# Mutating a nanobody against a Pseudomonas cytoplasmic protein

The surface our binder covers comprises one face of a helix, the strands beside it and several loops. It belongs to a cytoplasmic protein from Pseudomonas, possibly shown as just one domain. The binder is a nanobody, with three variable loops (CDR1 to CDR3) on a conserved framework. Nothing here is measured: every structure and effect is a prediction.

Target: MQHFRVIVQLHRAYWCQFDIEHAAAEHALADVVRRFPEGEGYTLDIQRKTGERRLLESTPDGIRLLYAQGMFAKT

Starting nanobody: EVQLVESGGGLVQAGGSLRLSCAASGFTVSNNNLYWYRQAPGKEREWVAAIFGSDLALYADSVKGRFTISRDNSKNTVYLQMNSLKPEDTAVYYCNVDLELSDGFSEHYWGQGTQVTVSS

Predicted complex (target, then binder):
């Protein structure tokens, strides 16, 4: 399953962002590109999830996951 | 100076093929996002295809399976191979790049367009 993050600017200012996690993620992404056209002032920054950063704690009972944060790279 | 120059348009019968070229200067096509748009008379400009710096290619539903976007970094050129052309593909085709400016925001740059006419 692919995971994309789309960051949308409108008229050179942050507008919105959203994630796409889907078996057909590329098809959904194509629909996004069509719906946010440059002619209406949109610019898209499309990123792909490359991994997670995790904070772990070592305890007497073993390793505990404290949090996980997705890592994204520009596609 | 950023510049995009489209070429390769022309008149072709339905079912035929054309390859459009977009020659870039002032930036490299590698690692940048480039787009093809088209505009038919009396209609709004519509997105056709995109190629991203990672070589991910995306297509509008109306052209998927018939059109292929690609690039040649050695020629600093992006292509649109158009197969199985239909009269509804008749339009001016524009190349576009999304470049990051020094202020951290992006700007689109356009070519002049190339006419594609598909006769029935």
């Amino acid at each position: 399953m692919q995971h994309f993050r789309v960051i949308v600017q409108l008229h050179r200012a942050y507008w919105c962002q959203f994630d796409i996690e889907h078996a057909a993620a590329e098809h959904a992404l194509a629909d996004v590109v069509r719906r946010f056209p440059e002619g209406e002032g949109y610019t898209l920054d499309i990123q792909r999830k490359t991994g997670e950063r995790r904070l772990l704690e070592s305890t007497p009972d073993g390793i505990r996951l404290l949090y996980a944060q997705g890592m994204f790279a520009k596609t | 100076e950023v510049q995009l120059v489209e070429s390769g348009g022309g008149l072709v019968q339905a079912g035929g093929s054309l390859r459009l070229s977009c020659a870039a200067s002032g930036f490299t096509v590698s690692n940048n996002n480039l787009y093809w748009y088209r505009q038919a008379p009396g209609k709004e400009r519509e997105w056709v295809a995109a190629i991203f710096g990672s070589d991910l290619a995306l297509y509008a539903d109306s052209v998927k399976g018939r059109f292929t976007i690609s690039r040649d970094n050695s020629k600093n050129t992006v292509y649109l191979q158009m197969n199985s052309l239909k009269p509804e593909d008749t339009a001016v085709y524009y190349c576009n790049v999304d470049l990051e400016l020094s202020d951290g925001f992006s700007e689109h740059y356009w070519g002049q367009g190339t006419q594609v006419t598909v006769s029935s």

Numbering runs sequentially along each chain rather than following an antibody scheme. All mutations are in the binder.

1. Were the binder to take on Gly53 to Gln, the predicted result would be weaker binding. This CDR2 glycine only grazes the target's Thr75, and the variant has no reliable placement on the target. Glutamine may need more room or strain the turn. The starting design stays.

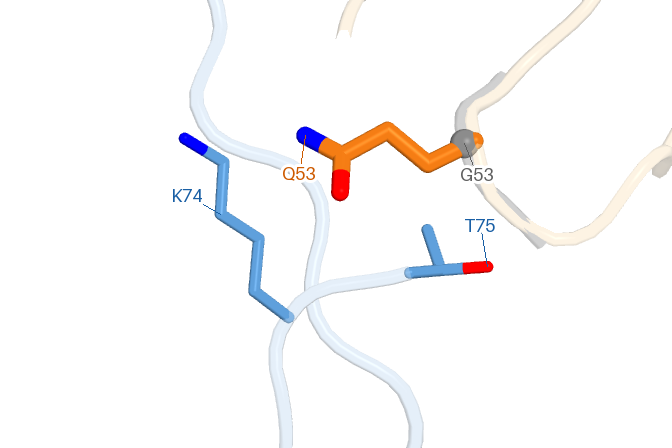
Gly53 to Gln near target Lys74 and Thr75, with the old side chain gray, the new one orange and target residues blue. The close-ups each come from a single predicted structure, whose polar contacts are dashed; the discussion ignores those that don't recur across predictions.

2. Once Asp98 to Ser is in the sequence, predicted affinity is higher. In CDR3, the aspartate rests against the target's Thr43, which serine hardly reaches. The benefit may come from removing a charge that is costly to shield from water. This becomes the best design so far.

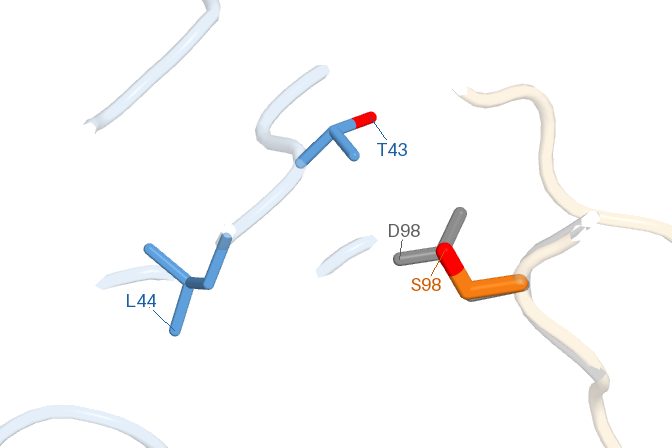
Asp98 to Ser near target Thr43 and Leu44.

3. The binder bearing Asp103 to Arg, Phe105 to Tyr and Glu107 to Asp is predicted to stick far worse than the best design so far. Both original CDR3 acids form salt bridges with the target's Arg12, while Phe105 brushes its Gln9 and Arg12. No dependable complex emerges. Repulsion between the arginines is plausible, but the three effects cannot be separated.

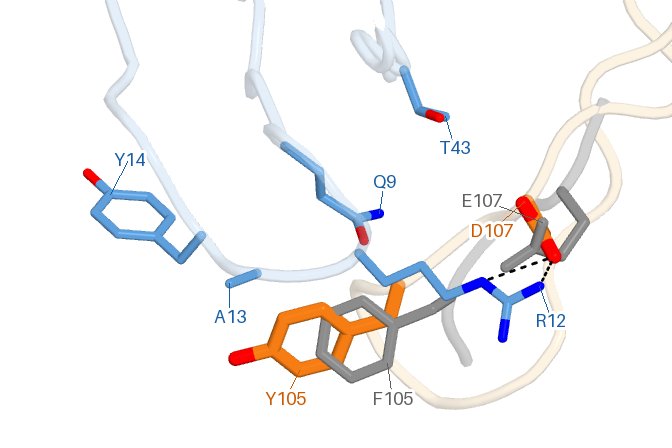
Phe105 to Tyr and Glu107 to Asp near target Gln9 and Arg12.

4. With Leu56 to Ile, Leu101 to Lys and Ser106 to Arg, the modelled interface is likely far worse. Leu56 in CDR2 lies against the target's Phe4 and Glu26; in CDR3, Leu101 grazes target Arg12 and Ser106 meets target Thr43. The variant's position is uncertain. Added positive charge near that arginine, or the reshaped side chain at 56, could be responsible.

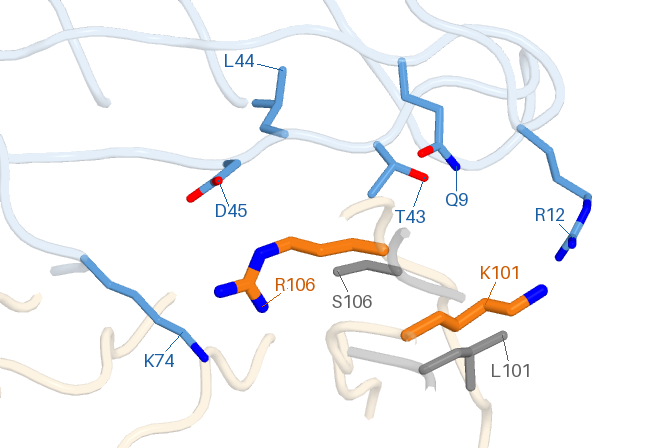
Ser106 to Arg and Leu101 to Lys near target Arg12, Thr43 and Lys74.

5. Assuming the binder acquires Glu107 to Asp alone, the predicted complex is about as stable as before. The shorter acid keeps the salt bridge to the target's Arg12, so either length seems to serve. The mutation is not adopted here.

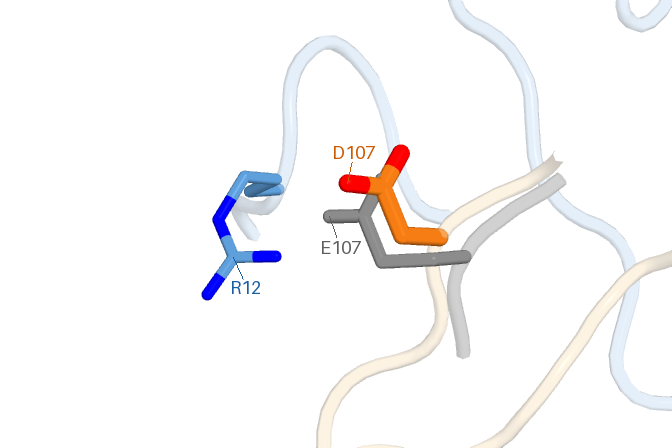
Glu107 to Asp beside target Arg12.

6. Were the binder to take on Ser106 to Tyr, predicted binding would hardly change. Both side chains lie against the target's Thr43, suggesting room for a ring but no reward for it. Serine stays.

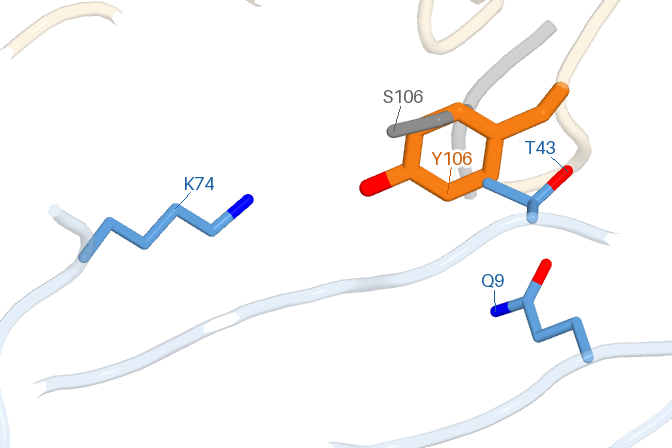
Ser106 to Tyr near target Gln9, Thr43 and Lys74.

7. Once Tyr35 to Leu, Gly53 to Ser and Leu101 to Ile are in the sequence, predicted affinity is much lower. Tyr35 in CDR1 covers the target's Val33 and Glu38, whereas the other two make only glancing contacts. The variant finds no convincing fit. Losing the ring may matter, as may losing the glycine, whose replacement also hurts in variant 1.

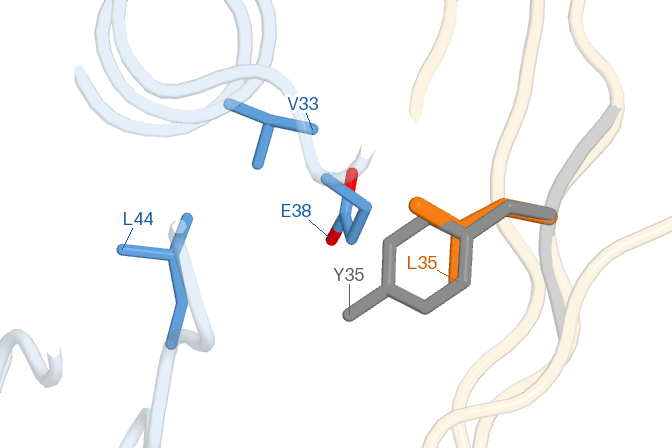
Tyr35 to Leu, laid onto the earlier design's pose, near target Val33, Glu38 and Leu44.

8. The binder bearing Leu56 to His is expected to stick far worse. Leucine nestles against the target's Phe4 and Glu26, while the histidine variant cannot be placed with confidence. A flat, polar ring probably suits this partly nonpolar patch poorly.

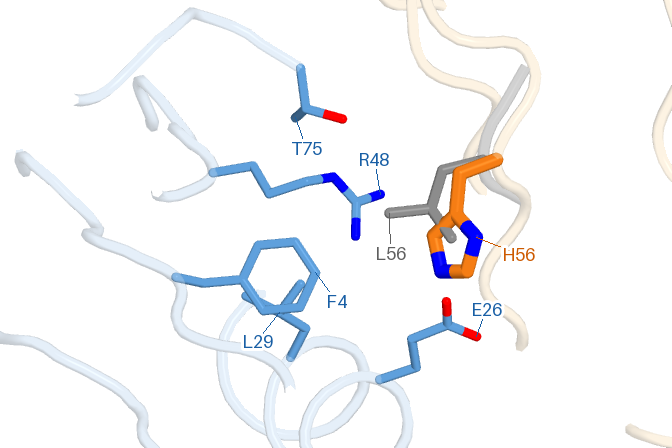
Leu56 to His, laid onto the earlier design's pose, near target Phe4, Glu26 and Leu29.

9. With Asn31 to Gly, Ser54 to Arg and Glu107 to Asp, the modelled interface is likely better. Position 31 in CDR1 has no lasting target contact either way. In CDR2, Ser54 touches and hydrogen-bonds to the target's Thr75; Arg54 holds it through a bond between backbones. Asp107 keeps its salt bridge, and the binder's Phe52 gains contact with target Val33. Since Asp107 alone is neutral, the other mutations probably contribute, in unknown shares. All three are carried forward.

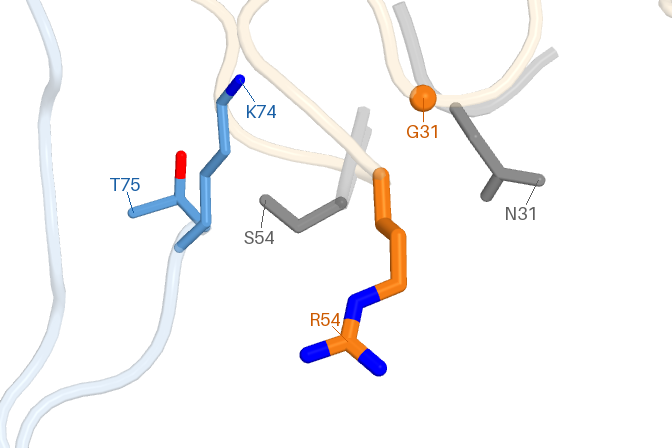
Ser54 to Arg and Asn31 to Gly, with target Lys74 and Thr75.

10. Assuming the binder acquires Phe52 to Leu, Leu56 to Thr and Asp107 to Asn, the predicted complex is far less stable than the new best design so far. Phe52 in CDR2 spans the target's Val33 and Ile46, Leu56 now meets its Glu26 and Thr75, and Asp107 pairs with its Arg12. No trustworthy arrangement remains. Reduced nonpolar bulk and the lost charge could each contribute.

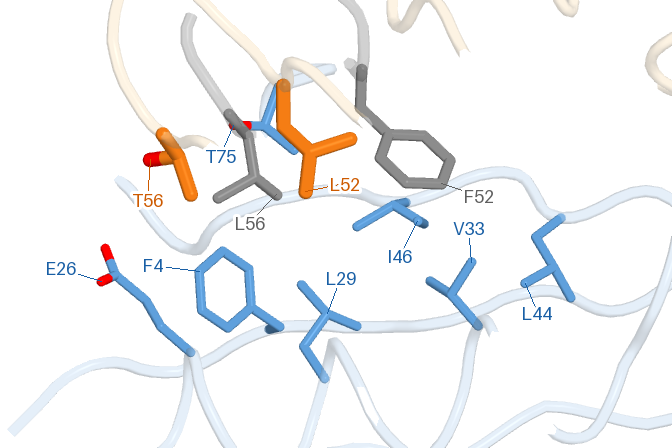
Phe52 to Leu and Leu56 to Thr near target Glu26, Val33, Ile46 and Thr75.

11. Were the binder to take on Leu58 to Phe, Ser98 to Asp and Asp107 to Asn, the predicted result would be a large loss of binding. Leu58 in CDR2 sits on the target helix at Glu26, Leu29 and Ala30, where a ring might be crowded. The other mutations reverse variant 2 and remove a charged partner of target Arg12. The binding geometry becomes unclear, and no single cause stands out.

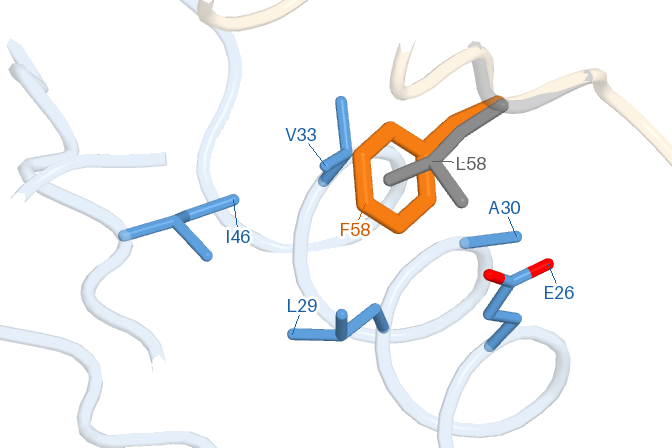
Leu58 to Phe, laid onto the earlier design's pose, near target Glu26, Leu29 and Ala30.

12. Once Phe52 to Met is in the sequence, predicted affinity is lower. Methionine keeps the contact with the target's Ile46 but loses its Val33. A broad, rigid ring apparently bridges these nonpolar residues better than a flexible chain.

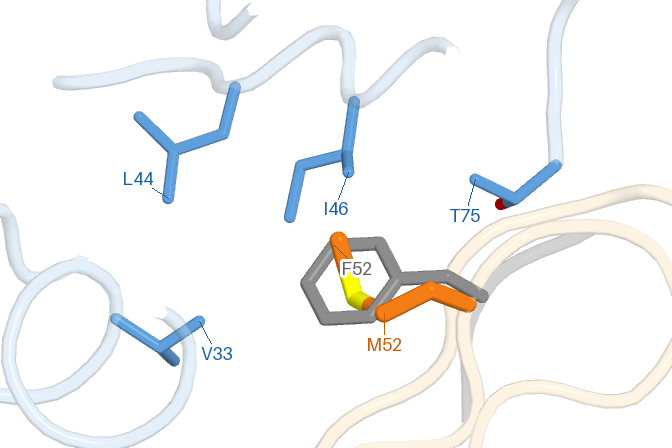
Phe52 to Met near target Val33 and Ile46.

13. The binder bearing Leu58 to Arg is predicted to stick far worse. Leucine fits against the target's Glu26, Leu29 and Ala30, but the variant has no settled position. Despite the nearby acid, this site seems to favor a compact nonpolar group over a long, charged one.

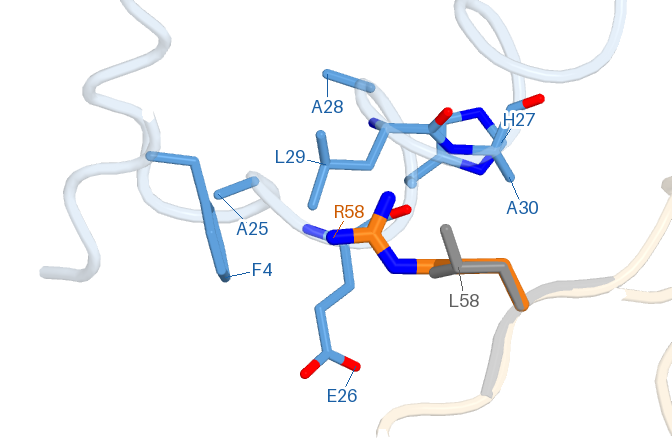
Leu58 to Arg, laid onto the earlier design's pose, near target Glu26, Leu29 and Ala30.

14. With Asn33 to Met, the modelled interface is likely far worse. This CDR1 asparagine hydrogen-bonds to the backbone of the target's Leu44, and the variant cannot be reliably positioned. Methionine has no amide to make that bond, which may leave a polar backbone group unpartnered.

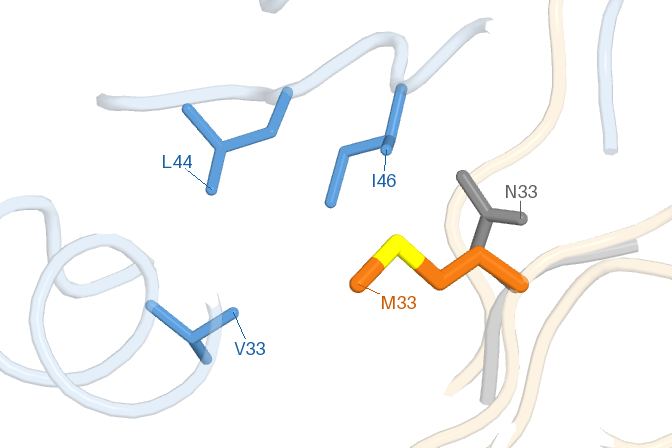
Asn33 to Met near target Val33, Leu44 and Ile46.

15. Assuming the binder acquires Asp103 to Glu, the predicted complex is less stable. The salt bridge to the target's Arg12 disappears, and glutamate finds no steady partner, although the binder's Arg54 gains contact with target Thr75. With charge unchanged, the extra length presumably misplaces the acid.

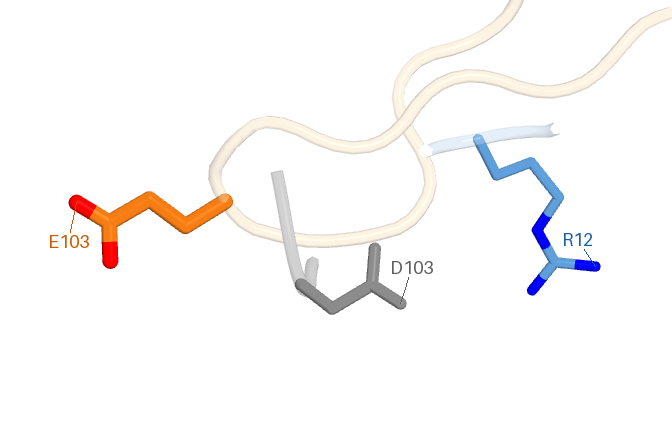
Asp103 to Glu near target Arg12.

16. Were the binder to take on Leu101 to Gln, the predicted result would be improved binding. Either residue only skims the target's Arg12. However, the binder's Gly104 gains a backbone hydrogen bond to target Gln9, and its His108 gains contact with target Gly41. A neutral, polar residue here may help CDR3 settle. This becomes the best design so far.

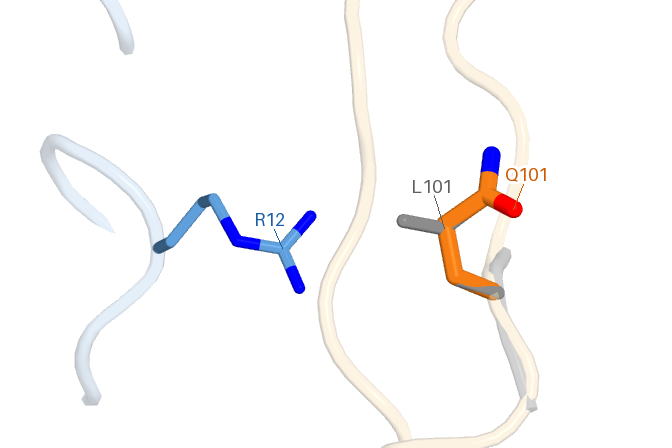
Leu101 to Gln near target Arg12.

17. Once Tyr59 to Gln is in the sequence, predicted affinity is lower. Both residues make marginal contact from CDR2 with the target's Ala30. Elsewhere, the binder's Ser98 loses a hydrogen bond to target Thr43, and its His108 and Trp110 lose contact with target Gly41 and Gly39, respectively. The local contacts do not explain these distant losses.

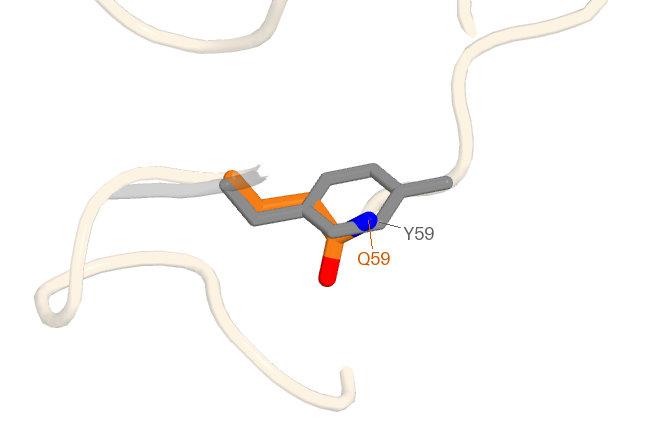
Tyr59 to Gln, with no target residue close enough to draw.

18. The binder bearing Arg54 to Ser, Ser98 to Asp and Asp107 to Glu is expected to stick far worse. Beforehand, these positions engage the target's Thr75, Thr43 and Arg12, respectively; afterwards, no clear binding mode appears. All three restore starting residues. Variants 2 and 5 cast more suspicion on Asp98 than on Glu107, while Ser54 is untested alone.

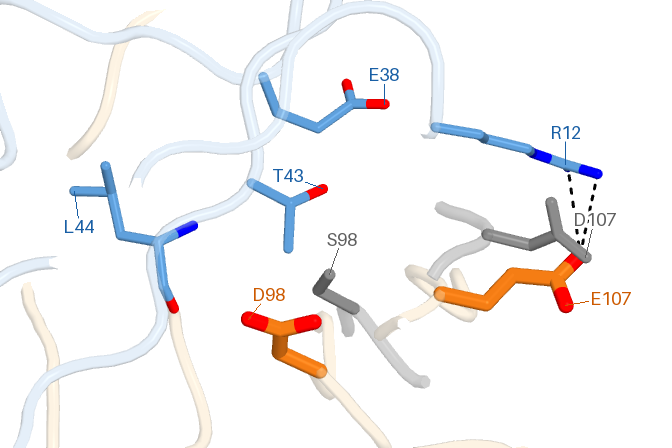
Ser98 to Asp and Asp107 to Glu near target Arg12, Glu38 and Thr43.

19. With His108 to Ser, the modelled interface is likely about equal to the best design so far. This CDR3 histidine contacts the target's Glu38, Gly41, Tyr42 and Thr43; serine retains only a hydrogen bond to Glu38. The binder's Ser98 also loses its bond to target Thr43, and its Glu44 approaches the like-charged target Glu40. The contacts do not explain why this costs so little. Histidine stays.

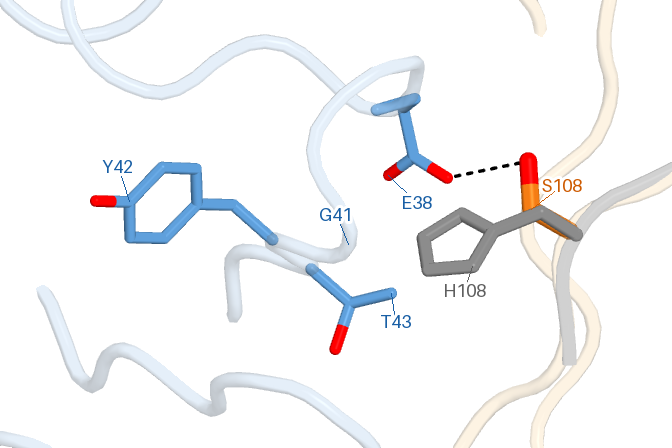
His108 to Ser near target Glu38, Gly41, Tyr42 and Thr43.

The overall best is variant 16, carrying Asn31 to Gly, Ser54 to Arg, Asp98 to Ser, Leu101 to Gln and Glu107 to Asp. It is predicted to bind far better than the starting design, with moderate confidence in the modelled interface.

Final nanobody: EVQLVESGGGLVQAGGSLRLSCAASGFTVSGNNLYWYRQAPGKEREWVAAIFGRDLALYADSVKGRFTISRDNSKNTVYLQMNSLKPEDTAVYYCNVSLEQSDGFSDHYWGQGTQVTVSS

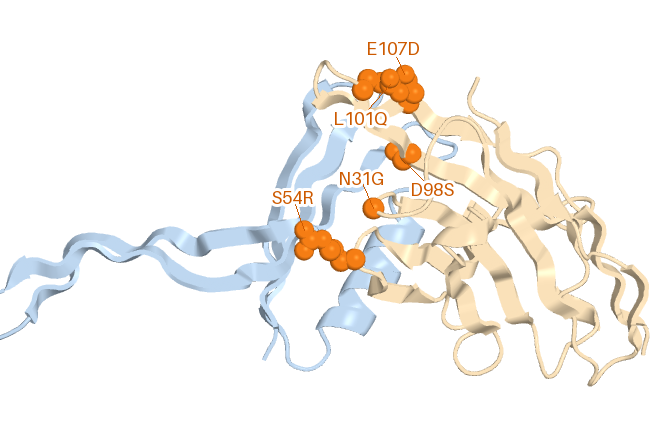
The final complex, with the target pale blue, the binder pale orange and side chains that differ from the start as orange spheres.

What does this target want? Over its helix and neighboring Ile46, the predictions favor well-fitted nonpolar side chains: the binder's Phe52, Leu56 and Leu58. Tyr35 and the framework's Trp47 also cover this area, though neither is tested alone. The target's Leu44 backbone favors a hydrogen-bonding partner, the binder's Asn33. Its Arg12 favors acids, specifically aspartate at binder position 103 and either aspartate or glutamate at 107.

Elsewhere in the binder, the predictions prefer small, uncharged Ser98 and polar Gln101, and retain Gly53 and Tyr59. Gly31 and Arg54 are supported only as part of a combination, while positions 106 and 108 tolerate the substitutions tried. The predictions argue against polar or charged replacements for the CDR2 leucines, giving up the ring at 52 or the amide at 33, restoring an acid at 98 and, less certainly, placing positive charge near the target's Arg12.